# Side-chain swaps in a nanobody against sigma factor SigX

This site on SigX, an RNA polymerase sigma factor from Bacillales, asks a binder to cover a nonpolar helical surface while accommodating the charged groups around it. Burying the nonpolar part is favorable, but any polar group stripped of water along the way needs a new partner. The binder here is a nanobody (VHH). All structures and binding outcomes below are computed predictions, not measurements.

Target sequence: MPKRELEDWYNAYSTTIYQYVFFLVRDVELAEDITQETFYRAYKQAARFRQQASVKTWLHRIARNAAYDELRRKRLIAFVTFTKQHEPQMDDLVLRSLLTKELHSKLYQAISQLKLVYRDVLVLRYIEELSVKDTAQILGFSESKVKRTAARALQSLTTIMKERGWDDEMAR

Starting nanobody: QVQLVETGGGLVQPGGSLRLSCTASGFTLSIDPVTWYRQAPGKQRELVAVIFPSGKLKNYTDSVRGRFTISRDNTKNMVYLQMNSLKPEDTAVYYCNVFLSSSWGQGTQVTVSS

Predicted structure:
């Protein structure tokens, strides 16, 4: 793969990939490492990439695989150490990269509390702005499974938000 | 590829009302949360309101709570922002968006002049 092409992809997508990975792993240093690993894997695989999907979609698939590999590894380590719950650092990073208001930050925090598959589908669809088709390719789901999973994820999100003081307008 | 269009802005006196509309061309909004944002001159965009697909779950930023109402009509593929009791500080360009997307349309100008 030409060095210039990889540099172009890194310049175009590294921030986007970092944002996606951060929502998955919720750890600044780990998300930085996985972002670099994503582009290293992309470099190694570039000769086999033949536009079966967009570059953006392809990079997200690599990023997801790298992130899930690391989450499986950390789960084993955390089980062995029998240790403390890791606190997410989402708020500081989200505020710096997005410069968001209080309502926006609450939505991002609520998404970060979802279980992994729900976080993944909502972030791909609504933050990374990938289509149902491209999201399906990244997740290894059918398009109908993406839609069902997103609907369930939104329901779970509404439950979290109601617990945080959101009111159903129908009650008024 | 797909585009949201904001309409309904205008010039209004303090205490007045406007109804903004958001529609999609080329796709259906009925399965997506929709947000309204606003941006005053020289300020950062801020999230104003969000409505979830059923239309039952909504929320607002504190400065508009009780004055603004977000609603949707999925049969018409429309989302609305009813703005009542408008204040000069509500002056901004208003944008609708698919949930937390960073893709922006042209917006619609709302000006509240004393």
């Amino acid at each position: 793969m030409p060095k210039r092409e990889l540099e172009d992809w890194y310049n175009a997508y590294s921030t986007t990939i970092y944002q996606y990975v951060f929502f998955l792993v919720r750890d600044v240093e780990l998300a930085e490492d996985i972002t670099q690993e994503t582009f290293y894997r992309a470099y190694k695989q570039a000769a086999r990439f033949r536009q079966q999907a967009s570059v953006k979609t392809w990079l997200h698939r690599i990023a997801r695989n790298a992130a899930y590999d690391e989450l499986r590894r950390k789960r084993l380590i955390a089980f062995v150490t029998f240790t403390k719950q890791h606190e997410p650092q989402m708020d500081d990073l989200v505020l710096r990269s997005l410069l968001t208001k209080e309502l926006h930050s609450k939505l991002y925090q609520a998404i970060s509390q979802l279980k992994l598959v729900y976080r993944d589908v909502l972030v791909l669809r609504y933050i990374e702005e990938l289509s149902v088709k491209d999201t399906a390719q990244i997740l290894g789901f059918s398009e109908s499974k993406v839609k069902r999973t997103a609907a369930r994820a939104l329901q779970s999100l509404t439950t979290i938000m109601k617990e945080r003081g959101w009111d159903d307008e129908m009650a008024r | 590829q797909v585009q949201l269009v904001e309409t309904g802005g205008g010039l209004v006196q303090p205490g007045g009302s406007l109804r903004l509309s958001c529609t999609a061309s080329g796709f259906t909004l009925s399965i997506d949360p929709v947000t309204w944002y606003r941006q005053a001159p020289g300020k950062q965009r801020e999230l104003v309101a969000v409505i979830f697909p059923s239309g039952k779950l909504k929320n607002y930023t504190d400065s508009v709570r009780g004055r603004f109402t977000i609603s949707r009509d999925n049969t018409k593929n429309m989302v609305y922002l009813q703005m009542n009791s408008l204040k000069p500080e509500d002056t901004a360009v208003y944008y609708c968006n698919v949930f937390l997307s960073s893709s922006w349309g042209q917006g619609t100008q709302v000006t509240v002049s004393s």

Residues are numbered sequentially along each chain, not by an antibody scheme. In the starting model, the nanobody's CDR1 meets target R125, Y126 and L154, and CDR2 lies along the target from L154 to M170. CDR3 covers target L107, Y108, I111 and I127 and hydrogen-bonds to Y126 and E129. Each design is made from, and compared with, the parent sequence, meaning the best one so far.

## K56→S

With K56→S in CDR2, predicted affinity increases. The lysine lies against target M170 and shares a backbone hydrogen bond with E169, whereas serine only grazes D168 and E169. Binder F52 also loses contact with target W166. These losses do not explain the gain, but S56 is carried forward.

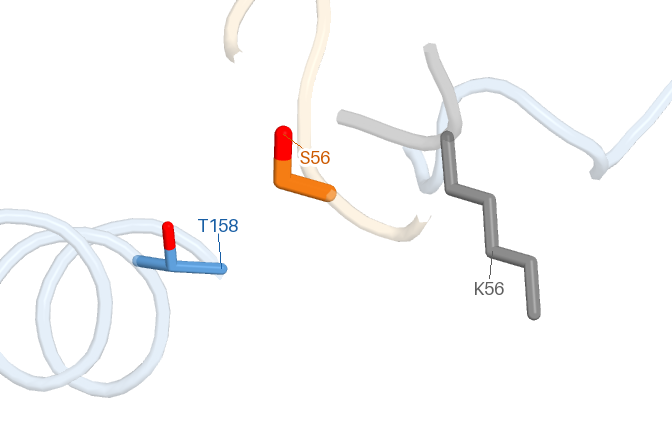
K56→S near target T158, with the old binder laid onto the new pose, the old side chain in gray, the new one in orange and the target in blue. In every panel, a dashed line is a polar contact in that particular model; the text follows the consensus of the predictions, so the two can differ.

## K58→R and N59→G

Pairing K58→R with N59→G in CDR2 is expected to give a stronger binder. In the parent sequence K58 simply rests against target E169, and arginine adds a salt bridge. Glycine gives up most of the asparagine's contact with target W166, while binder F52 gains target M161. The charge pair or a more flexible backbone could be responsible, and both swaps are kept.

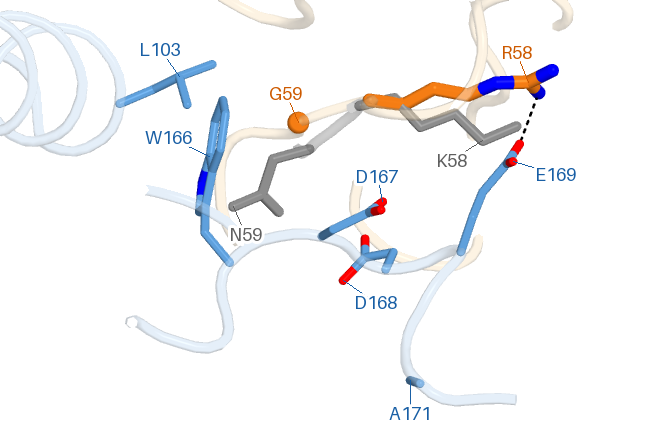
K58→R and N59→G with target L103, W166, D167, D168, E169 and A171.

## F99→R and L100→Y

Predicted affinity decreases sharply with F99→R and L100→Y in CDR3. In the parent sequence, F99 sits among target L107, I111, Y126 and L157, and L100 lies against target Y108 and I127. The variant cannot be placed reliably. Burying a charge in that nonpolar patch is probably costly, though this design cannot separate the swaps.

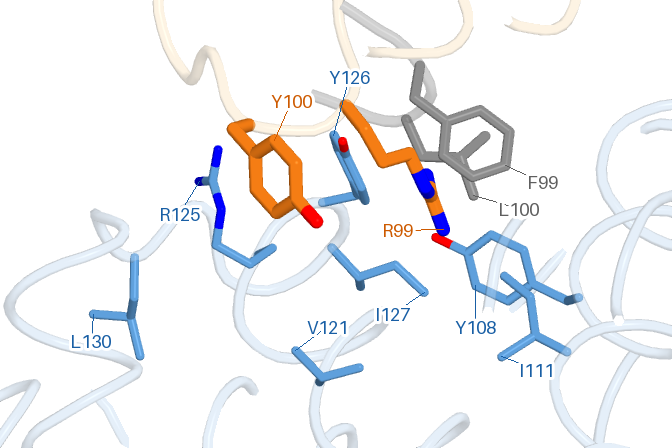
F99→R and L100→Y laid onto the parent's pose, near target Y108, I111, R125, Y126 and I127.

## D32→G

The CDR1 swap D32→G is expected to make a much weaker binder. Aspartate touches and hydrogen-bonds to target Y126, which glycine hardly reaches. The other loops suffer too: binder L57 loses target K162, F99 loses target L107, and S102 loses its backbone hydrogen bond to target E129. D32 therefore seems to help seat the whole nanobody, and it stays.

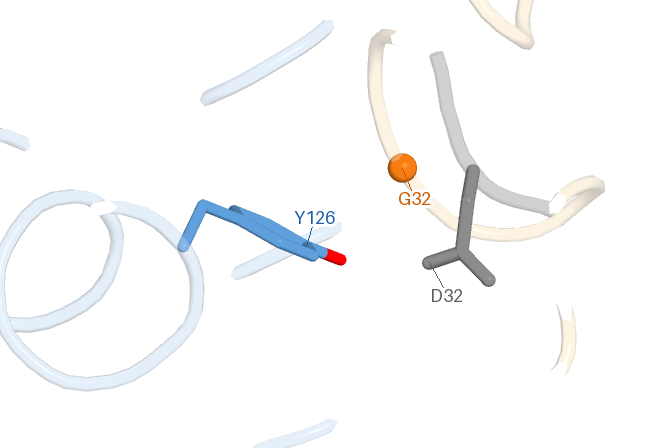
D32→G beside target Y126.

## F99→R and L100→M

Combining F99→R with L100→M in CDR3 greatly decreases predicted affinity. The parent's nonpolar contacts around target I111 and I127 give way to a model with no dependable binding geometry. Methionine is a fairly mild replacement for leucine, so suspicion falls on arginine, although it is not tested alone.

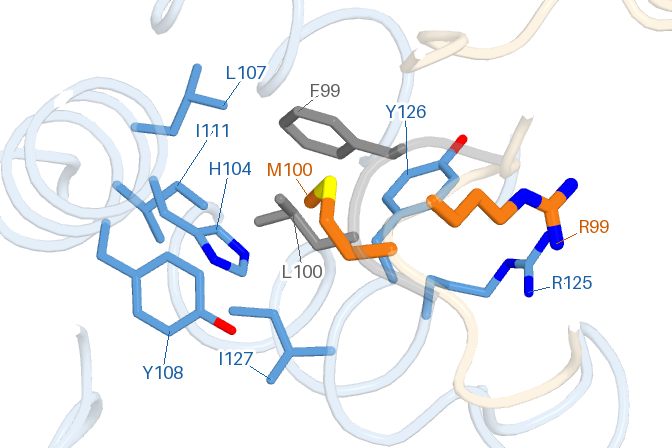
F99→R and L100→M laid onto the parent's pose, near target L107, Y108, I111, Y126 and I127.

## P33→A and L57→R

A design with P33→A in CDR1 and L57→R in CDR2 is expected to be a far weaker binder. In the parent sequence, P33 contacts target Y126 and L154, and L57 contacts target T158, M161, K162 and W166. The variant docks elsewhere, with A33 against target Q36. There R57 forms salt bridges with target E37 and E70 but also approaches the like charges of R41 and R73. The new charge pairs apparently do not compensate for leaving the original surface.

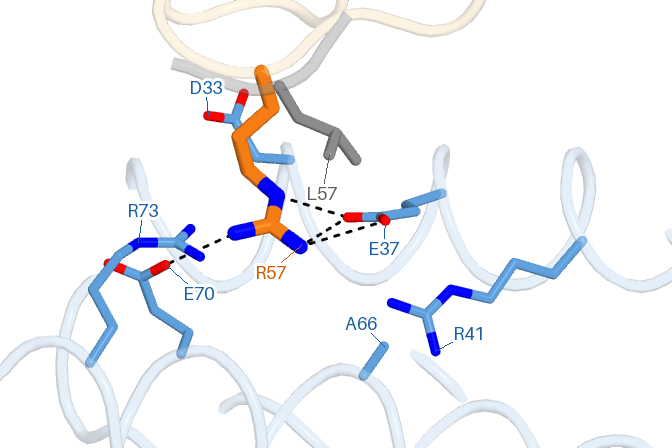
L57→R with the old binder laid onto the new pose, near target D33, E37, R41, E70 and R73.

## S101→T

Predicted affinity increases with S101→T in CDR3. The parent's serine hydrogen-bonds to target E129. Threonine still touches E129 without that bond, leans on target Y126, and restores a backbone hydrogen bond to Y126 seen in the starting model. Its branched side chain may steady the backbone while adding nonpolar surface. T101 joins the parent sequence.

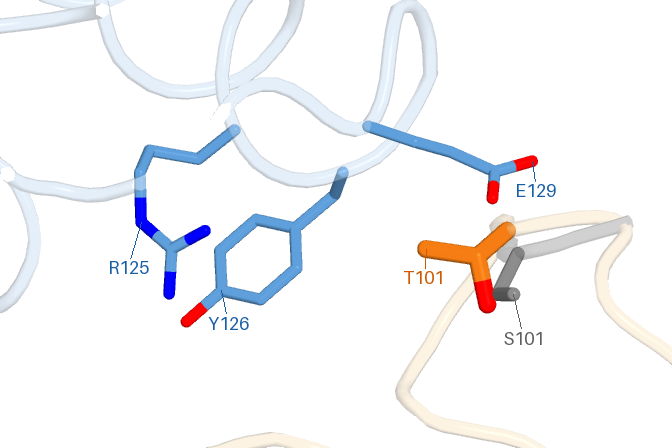
S101→T with target R125, Y126 and E129.

## F99→W and S103→G

Together, the CDR3 swaps F99→W and S103→G cause a large decrease in predicted affinity. They replace the phenyl ring nestled against target L107, I111, Y126 and L157 and remove a hydroxyl bonded to target E129. No reliable complex emerges. Tryptophan may be too bulky, but the lost hydrogen bond could also matter.

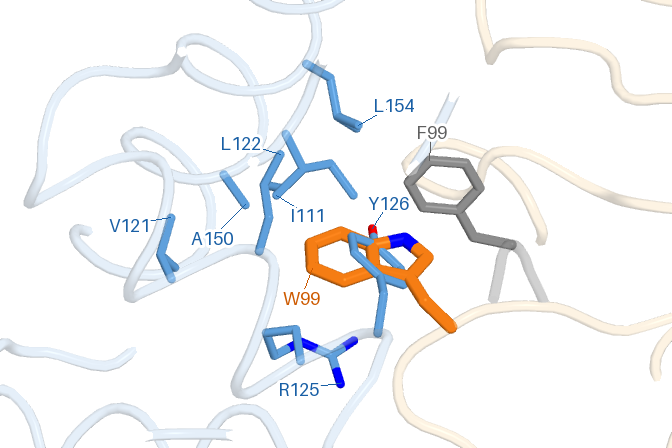
F99→W laid onto the parent's pose, near target I111, V121, L122, Y126 and L154.

## P33→A and T101→S

A much weaker binder is expected when P33→A in CDR1 accompanies the CDR3 reversion T101→S. Both parent residues rest on target Y126, and the variant's placement is uncertain. Serine at 101 supported a bound pose in earlier designs, which suggests that losing the rigid proline is the larger problem.

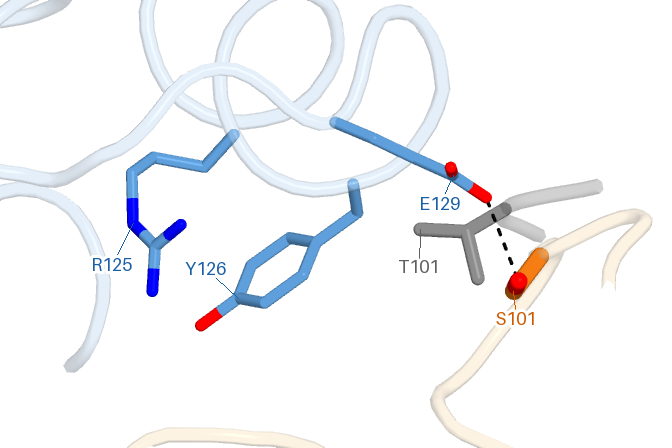
T101→S with target R125, Y126 and E129.

## L57→Q

On its own, L57→Q in CDR2 steeply decreases predicted affinity. In the current parent sequence, leucine reaches target T158, K162 and D167, while glutamine keeps only T158. Binder F52 and F99 lose target L107 and I111, respectively, although binder Y37 gains target H104. A flexible amide probably covers this end of the helix less well than a hydrophobic group.

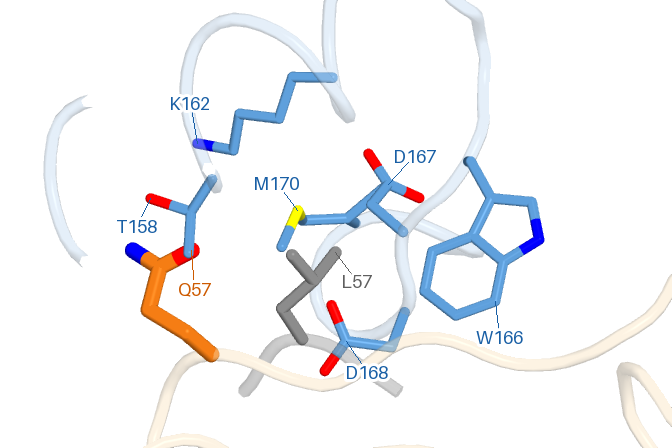
L57→Q near target T158, K162, W166 and D167.

## L100→Y

With only L100→Y in CDR3, the nanobody is expected to be a far weaker binder. Leucine fits against target L107, Y108 and I127. Tyrosine meets target H104 and Y108 instead, and the nanobody adopts a different pose. The long, flat ring seems poorly matched to a space that suits a compact, branched side chain.

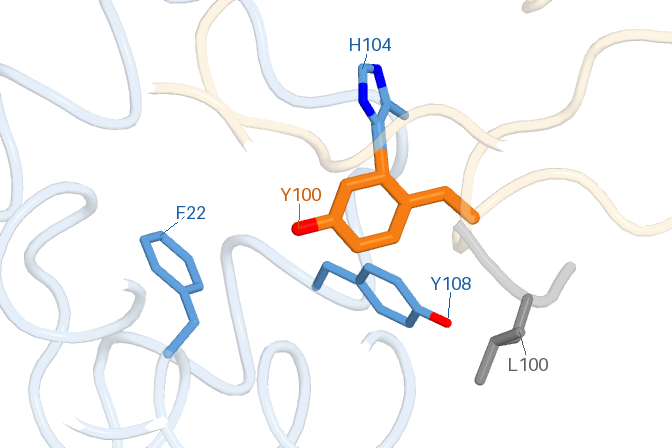
L100→Y with the old binder laid onto the new pose, near target F22, H104 and Y108.

## L57→H and L100→F

Predicted affinity decreases greatly with L57→H in CDR2 and L100→F in CDR3. Histidine, like glutamine, retains only target T158, and phenylalanine, like tyrosine, trades target L107 and I127 for H104. The pose shifts, and binder framework residue L47 comes away from target L103 and H104. Either swap could be responsible, but the repeated pattern at 100 points to ring shape more than to tyrosine's hydroxyl.

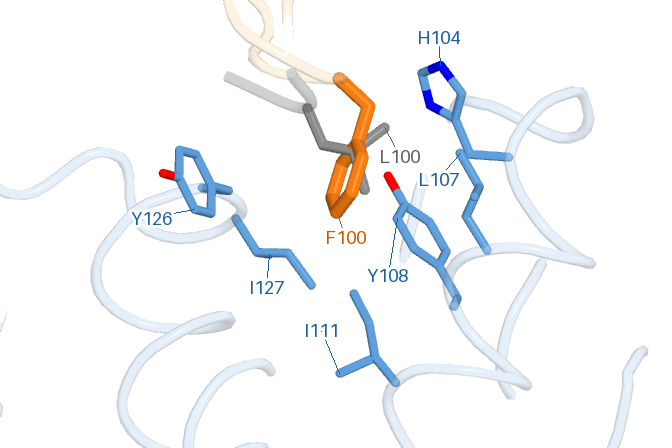
L100→F among target H104, L107, Y108, I111, Y126 and I127.

## I31→E

The CDR1 swap I31→E leaves predicted affinity essentially unchanged. Isoleucine and glutamate both merely brush target Y126 and L154, so a charge at this peripheral position probably costs little. The parent sequence keeps I31.

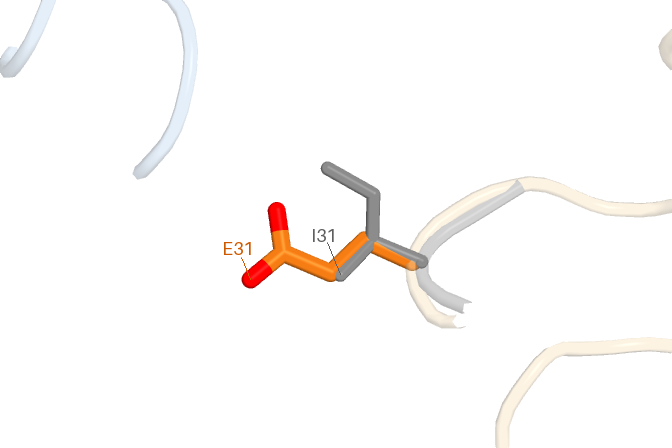
I31→E, with no target residue close enough to draw.

## D32→W and L57→A

Introducing D32→W in CDR1 with L57→A in CDR2 is expected to yield a much weaker binder. The aspartate bonded to target Y126 becomes a bulky ring, and the leucine spanning target T158, K162 and D167 shrinks to a methyl group. The model finds no convincing pose. Both positions are sensitive to single swaps, so both may contribute.

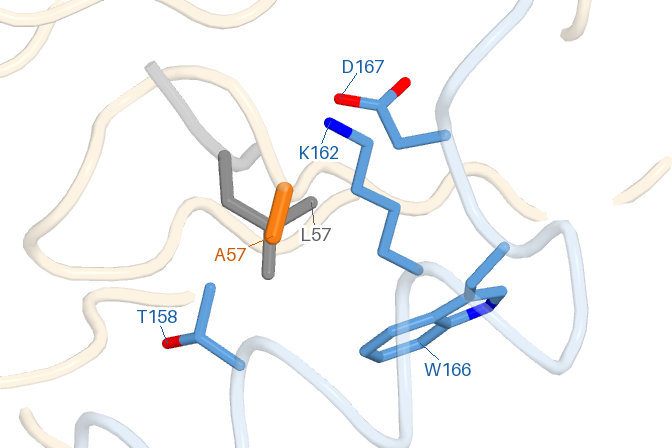
L57→A near target T158, K162, W166 and D167.

## R58→K

Predicted affinity holds about steady after the CDR2 reversion R58→K. Arginine now forms its salt bridge with target D168, whereas lysine only touches target A171. That bridge appears dispensable, hinting that N59→G mattered more in the earlier pair. R58 is retained.

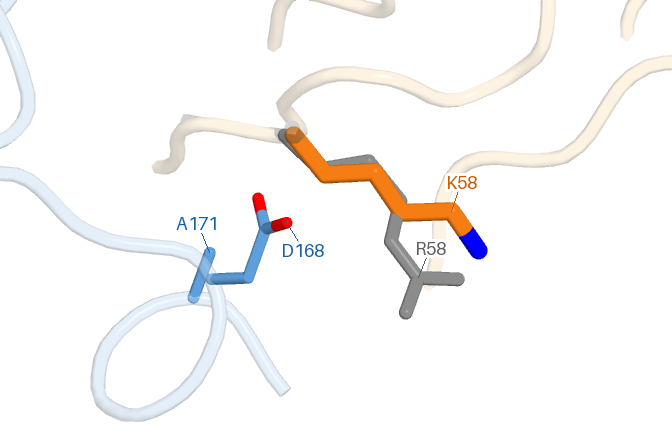
R58→K with target D168 and A171.

## I31→E and L57→Y

Combining I31→E in CDR1 with L57→Y in CDR2 increases predicted affinity. Tyrosine keeps target T158 and D167, exchanges K162 for M161, and hydrogen-bonds to the backbone of target W166. Position 31, previously at the fringe, now forms a salt bridge with target K147. Binder D32 regains its starting salt bridge with target R125, and binder Y60 and R65 engage target D168, although binder F52 loses target L107 and M161.

Because I31→E alone is neutral, tyrosine is the likely driver, offering a broad nonpolar face as well as a hydrogen bond. E31 may still help in its company, and both swaps are kept.

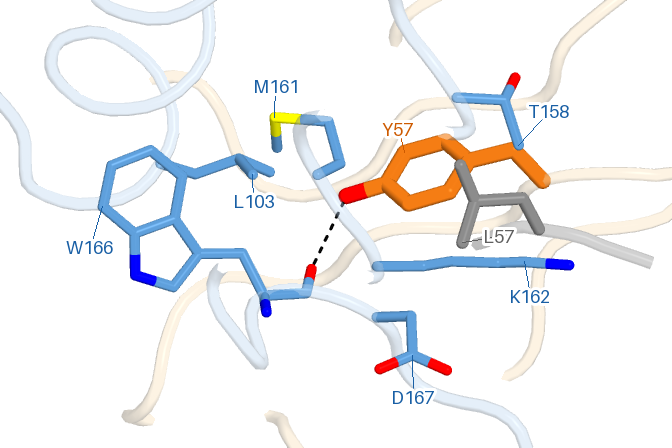
L57→Y among target L103, T158, M161, K162, W166 and D167.

## The resulting nanobody and what SigX asks of a binder

The best design carries I31→E, K56→S, L57→Y, K58→R, N59→G and S101→T. Its interface is modelled with confidence, and it is expected to be a far stronger binder than the starting nanobody.

Final sequence: QVQLVETGGGLVQPGGSLRLSCTASGFTLSEDPVTWYRQAPGKQRELVAVIFPSGSYRGYTDSVRGRFTISRDNTKNMVYLQMNSLKPEDTAVYYCNVFLTSSWGQGTQVTVSS

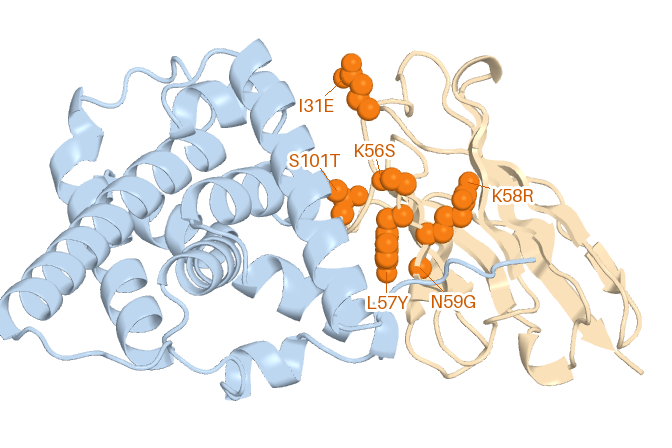
The final complex, with the target in pale blue, the binder in pale orange and side chains that differ from the start as orange spheres.

The predictions favor a closely fitted hydrophobic core in CDR3, with phenylalanine at 99 against target L107, Y126 and L157, and leucine at 100 against target Y108 and I127. Around target Y126, they favor the binder's hydrogen-bonding aspartate at 32, threonine at 101 and probably proline at 33. Binder position 57 does best with a substantial, largely nonpolar side chain, especially tyrosine, which also bonds to the target backbone. Small residues suit binder positions 56 and probably 59, while 31 accepts isoleucine or glutamate and 58 accepts lysine or arginine.

The predictions argue against glycine at 32, glutamine at 57 and tyrosine at 100. Evidence from paired swaps also discourages arginine or tryptophan at 99, phenylalanine at 100, and small or charged residues at 57. Salt bridges at the rim appear worth adding only while the nonpolar core stays seated.